# Nanobody variants against Salmonella enterica exodeoxyribonuclease VIII

Target sequence: MDTEKTKSLDTGTAFHCRVLEPEEFSKRFIIAPEFNRRTSAGKEEEKTFLEECARTGITVLTAEEGRKIEFMYQSVMALTECIAGEVDQ

Starting nanobody, numbered sequentially along the chain: EVQLVESGGGVVQPGGSLRLSCAASGFTISEYYMSWVRQAPGKGPEWVSSIVGSFGLPLYADSVKGRFTISRDNSKNTLYLQMNSLRPEDTALYYCARDPSFRGDGDERYSSQGTLVTVSS

Every structure and binding effect described here was predicted by computation, not measured.

## The base of CDR1 and CDR2

The first mutant changed S to T at position 50, in the binder's CDR2. The starting design had no reliable pose from which to read the serine's contacts. The mutation was disfavored by the calculation, and the start remained the incumbent. The mutant could not be placed with confidence either, so no contact explained the difference.

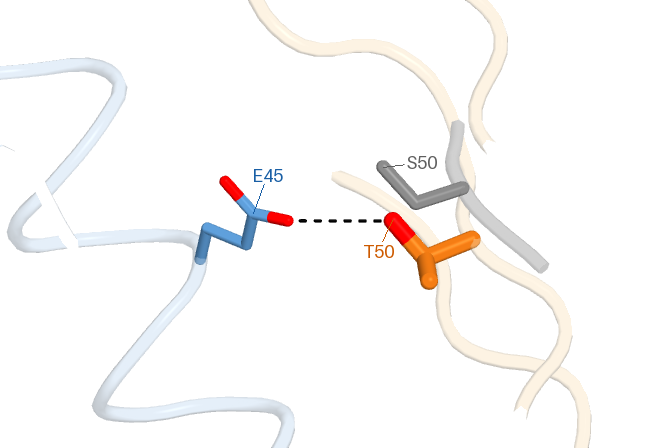
S to T at position 50 near target E45, with the old side chain gray, the new one orange and the target blue. Throughout, dashed lines are the polar contacts of just the one model drawn; the text goes by what most predictions agree on, which may be fewer bonds.

In CDR1, S to K at position 35 replaced another serine whose contacts were unknown. Predicted affinity increased greatly, and this mutant became the incumbent. The nanobody now took a defined pose, with its K35 forming a salt bridge to E45 on a target helix. The long, positive side chain probably supplied an anchor that serine could not.

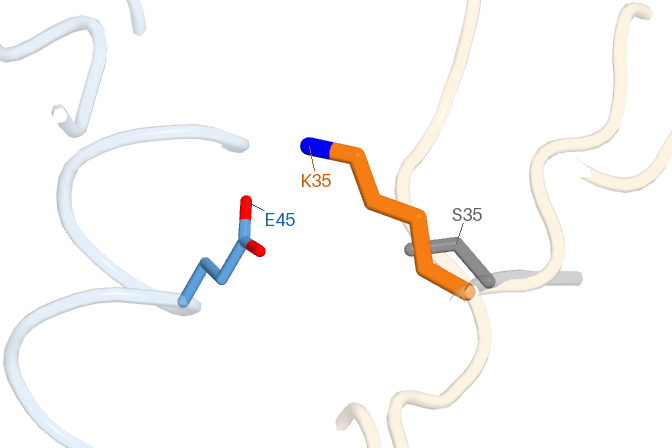
S to K at position 35, with target E45.

## The loops around the target's strand

F to S at position 55 removed a CDR2 ring that lay against target S26 and K27. Predicted binding was essentially unchanged, and the incumbent stayed. The serine only grazed target I30, which suggested that the ring's packing had contributed little.

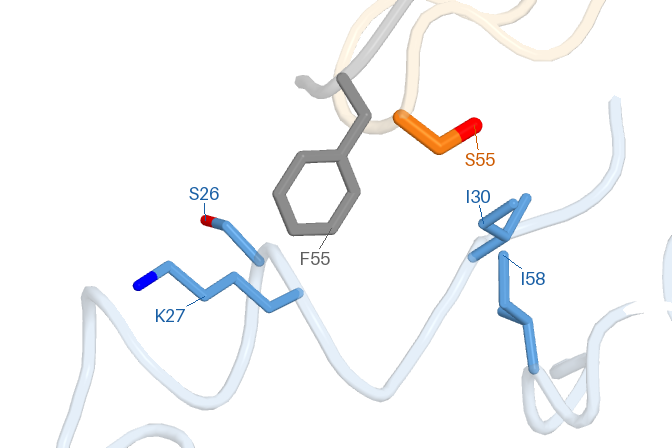
F to S at position 55, with target S26, K27, I30 and I58.

In CDR3, F to L at position 102 altered a residue resting on target I31, in the strand, and on the helical G66, R67 and E70. The calculation had no real preference, so phenylalanine was kept. Leucine retained just a faint contact with I31, implying that broad hydrophobic coverage here was dispensable.

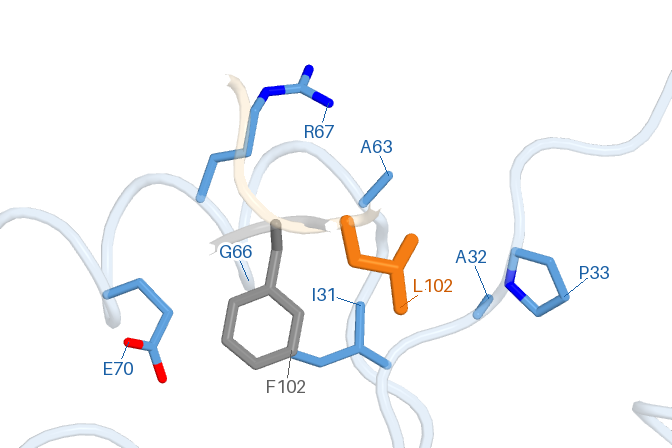
F to L at position 102, with target residues including I31, G66, R67 and E70.

G to Y at position 53 put a large ring on a CDR2 residue that had only brushed target I30. Predicted affinity stayed about level, and the mutation was not adopted. The tyrosine packed against target I30 and I31 and hydrogen-bonded to the I31 backbone. These gains may have been offset by the loss of glycine's backbone freedom.

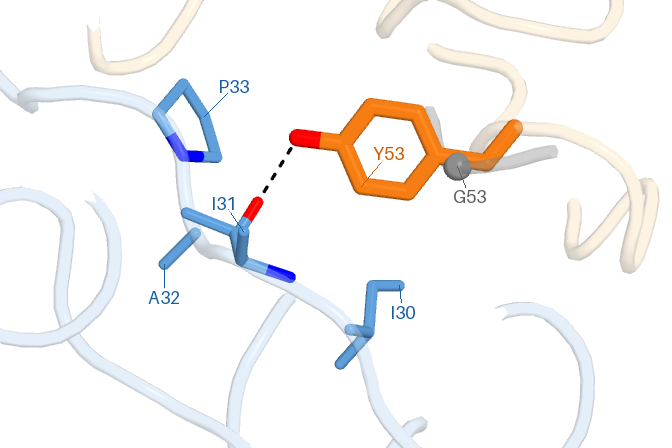
G to Y at position 53, with target I30, I31, A32 and P33.

## Along the helix bearing target E45

L to N at position 59 made a polar residue of a CDR2 leucine that sat against target T48, F49 and E52. The mutant was a poorer predicted binder and was set aside. Asparagine kept the T48 packing and hydrogen-bonded to T48 and the E45 backbone, but lost F49 and E52, while binder Y33 picked up F49. The new bonds apparently did not repay the loss of leucine's nonpolar fit.

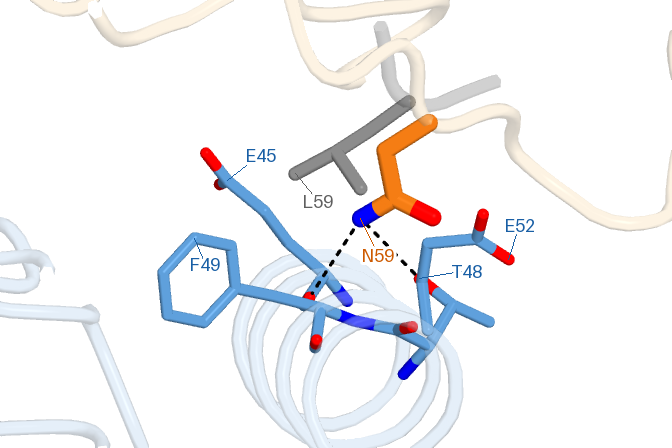
L to N at position 59, with target E45, T48, F49 and E52.

K to I at position 35 exchanged the binder's salt-bridge partner for target E45 for a branched hydrocarbon. This was predicted to destabilize the complex severely, and lysine stayed. No dependable pose remained, just as with the original serine, supporting the inference that the charge pair held the nanobody in place.

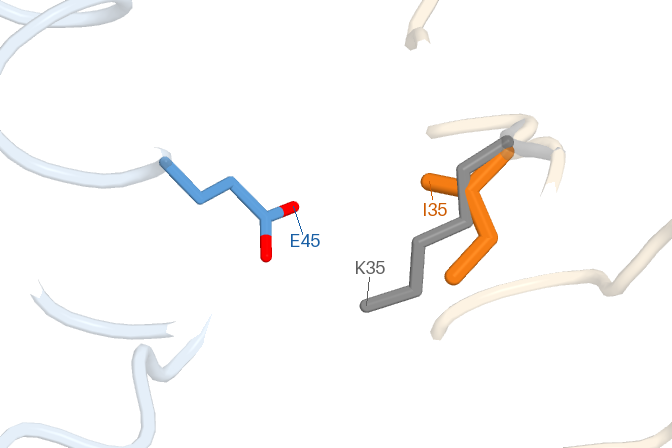
K to I at position 35, with the mutant laid onto the earlier design's pose beside target E45.

P to T at position 58 changed a CDR2 residue with no consistent target contact. The calculation favored it, and it joined K35 in the incumbent. The threonine made only glancing contact with target E52. Elsewhere, binder F55 gained packing on target I58 and binder V52 lost target F49. The benefit may have been indirect, with the loop settling differently once free of proline's constraint.

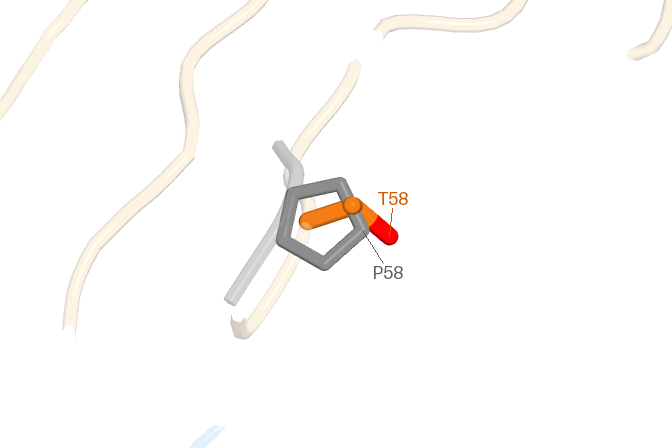
P to T at position 58, with no target residue close enough to be drawn.

## CDR2 and the framework

L to R at position 57 introduced a charge where the binder's leucine nestled among target I30, E52 and I58. Predicted affinity decreased, and leucine was retained. Arginine kept I58 and hydrogen-bonded to target T56, but gave up I30 and E52. Binder S54 also lost its hydrogen bond to the target S26 backbone, and binder F55 left I58. A patch lined by isoleucines probably suited a nonpolar side chain better.

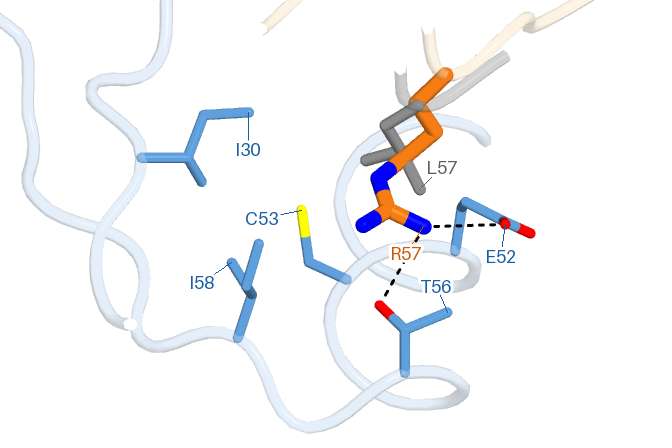
L to R at position 57, with target I30, E52, C53, T56 and I58.

F to V at position 55 shrank a side chain that, in this incumbent, leaned on target I58. The mutant was about an equal predicted binder and was not carried forward. Valine rested on target K27 instead. As with serine, the position seemed not to need its ring.

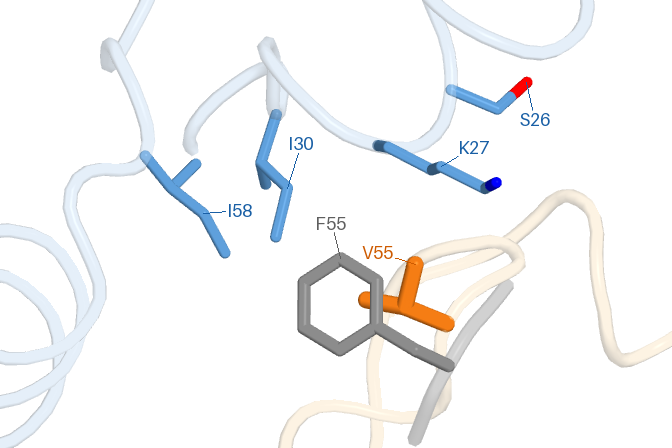
F to V at position 55, with target S26, K27, I30 and I58.

G to V at position 53 added a branched side chain where glycine skimmed target I30. The calculation was indifferent, and glycine stayed. Valine found no lasting partner. Binder F55 gained target S26 and F29, and binder F102 gained target I30, while binder S54 lost its bond to the S26 backbone. These shifts may have cancelled out.

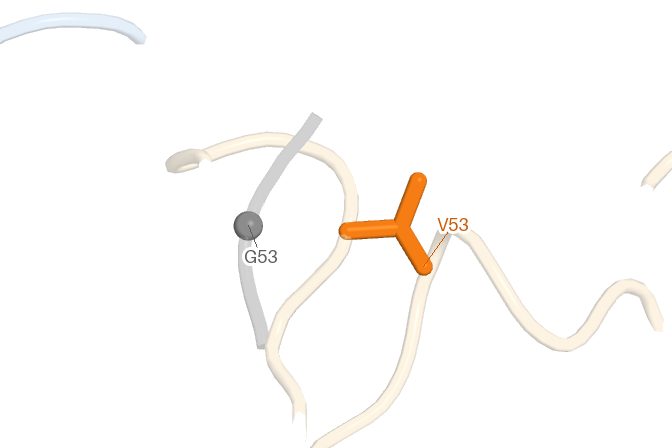
G to V at position 53, with the old binder laid onto the new pose and no target residue near enough to draw.

S to R at position 50 placed a long, positive side chain where serine now lightly touched target E45. It was predicted to weaken binding greatly and was dropped. The mutant had no trustworthy pose despite the nearby negative charge. Since threonine had also been disfavored, the site may have had little room for anything larger than serine.

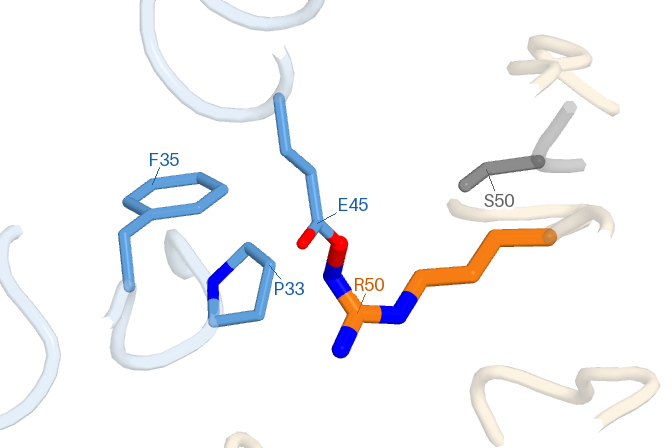
S to R at position 50, with target P33, F35 and E45.

E to Y at position 108 changed a framework residue that made no persistent contact with the target. Predicted affinity hardly moved, and the incumbent stood. Tyrosine made none either, so the position probably lay outside the interface.

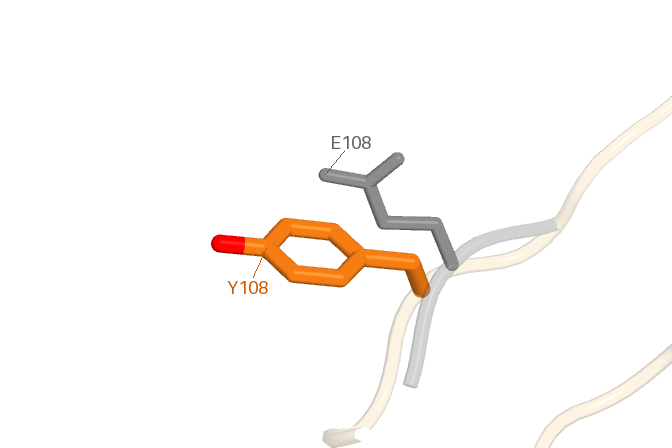
E to Y at position 108, with no target residue within drawing range.

L to K at position 57 again replaced the leucine lying against target I30, E52 and I58. The calculation strongly disfavored the mutant, and it was discarded. Lysine held only I58, and although binder F55 gained target S26, binder S54 lost its hydrogen bond there. Neither lysine nor arginine formed a salt bridge with E52, suggesting that this site rewarded packing more than opposite charge.

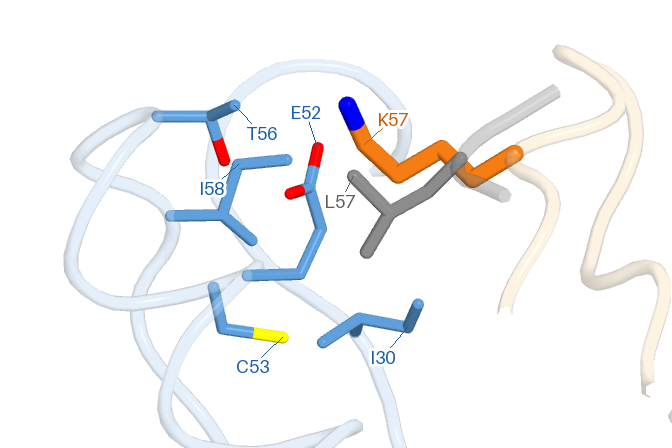
L to K at position 57, with target I30, E52, C53, T56 and I58.

## CDR3 at target I31

F to Q at position 102 put an amide in place of a ring that then covered target I31, A63, G66 and R67. The mutation was predicted to strengthen binding and entered the incumbent. Glutamine still packed against I31 and also hydrogen-bonded to its backbone. Binder P100 gained target P33, and binder D105 came against the like-charged target E70, while binder Y33 and F55 lost their packing on target E45 and I58, respectively. Satisfying an exposed backbone group on the strand was the likeliest source of the gain.

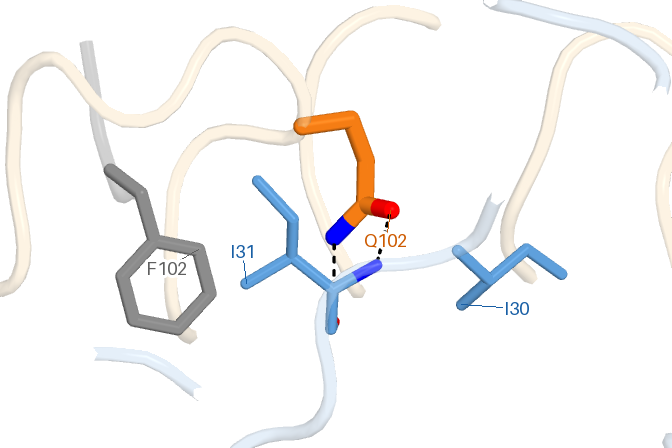
F to Q at position 102, with the old binder laid onto the new pose beside target I30 and I31.

Q to M at position 102 swapped that amide, bonded to and packed against target I31, for a nonpolar side chain of similar length. Predicted affinity decreased sharply, so glutamine remained. Methionine scarcely reached I31, and binder S54, L57 and P100 lost their packing on target S26, I30 and P33, respectively. Like phenylalanine and leucine, it lacked an amide, which pointed to the hydrogen bond as glutamine's advantage.

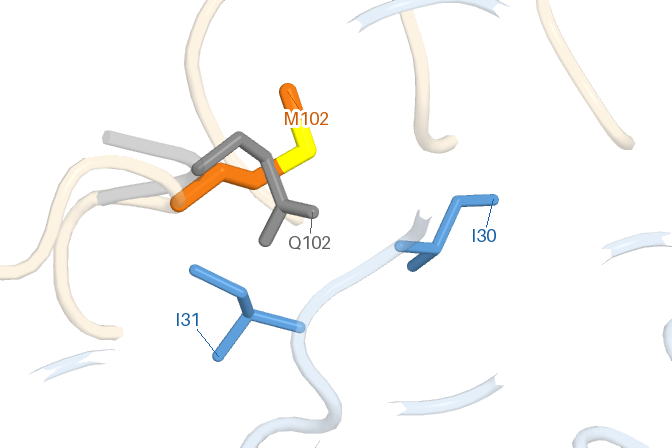
Q to M at position 102, with target I30 and I31.

## CDR2 between helix and strand

L to W at position 59 enlarged the binder residue seated on target T48, F49 and E52. The result was a much poorer predicted binder, which was not kept. Tryptophan retained T48 and F49 but, like asparagine, lost E52. Binder S54 came away from target S26, and binder R103 from the like-charged target R18. The bulky ring probably shifted the nanobody, so leucine's size seemed to matter along with its nonpolar character.

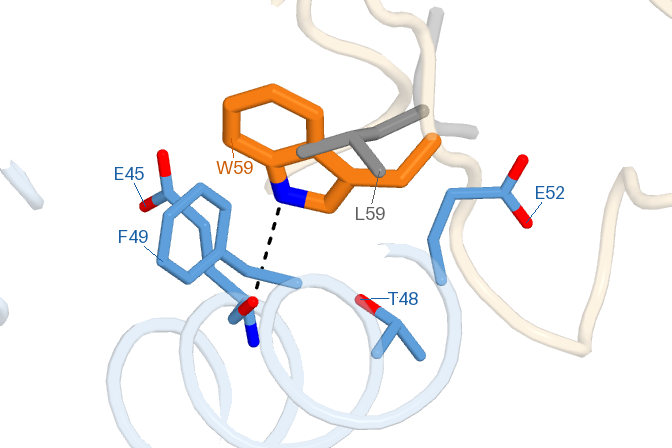
L to W at position 59, with target E45, T48, F49 and E52.

G to I at position 53 replaced the glycine that just reached target I30. It was predicted to destabilize the complex, and the incumbent was unchanged. Isoleucine had no stable target contact. Binder F55 regained target I58, but binder L57 lost target I30 and binder D105 left target E70. The side chain may have disturbed the loop, though the contacts did not clearly explain why tyrosine and valine had been tolerated in earlier incumbents.

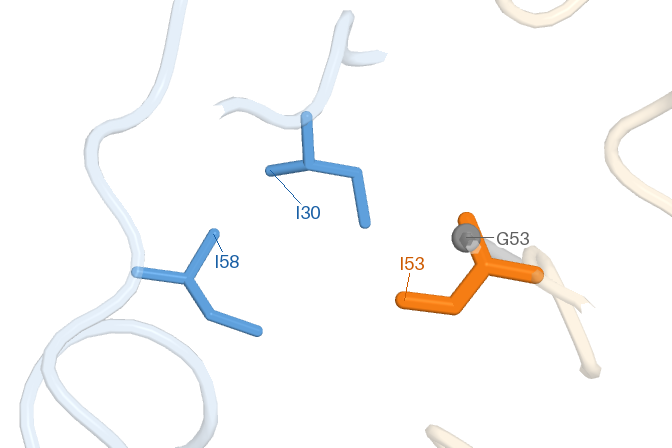
G to I at position 53, with target I30 and I58.

## The whole interface

The best design carried S to K at position 35, P to T at position 58 and F to Q at position 102. It was a far better predicted binder than the start, and its interface was modelled with moderate confidence.

Its sequence: EVQLVESGGGVVQPGGSLRLSCAASGFTISEYYMKWVRQAPGKGPEWVSSIVGSFGLTLYADSVKGRFTISRDNSKNTLYLQMNSLRPEDTALYYCARDPSQRGDGDERYSSQGTLVTVSS

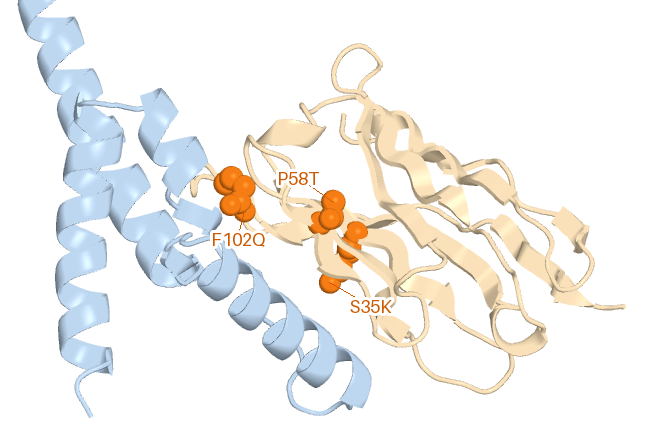
The final complex, with the target pale blue, the binder pale orange and side chains that differ from the start as orange spheres.

Against this target, the predictions favored two polar anchors on the binder: a lysine at position 35 to pair with target E45, and a glutamine at 102 to hydrogen-bond with the backbone of target I31. They also favored medium-sized nonpolar side chains in CDR2, with L57 against target I30 and E52, and L59 against target T48, F49 and E52. Between those leucines, threonine was preferred to proline.

The calculation disfavored giving up the charge at binder position 35 or the amide at 102, placing a positive charge at 57, using a small polar or bulky aromatic residue at 59, and enlarging the serine at 50. Nothing tried at 53 improved on glycine, and isoleucine there lowered predicted affinity. The mutations at 55 and 108 made little predicted difference.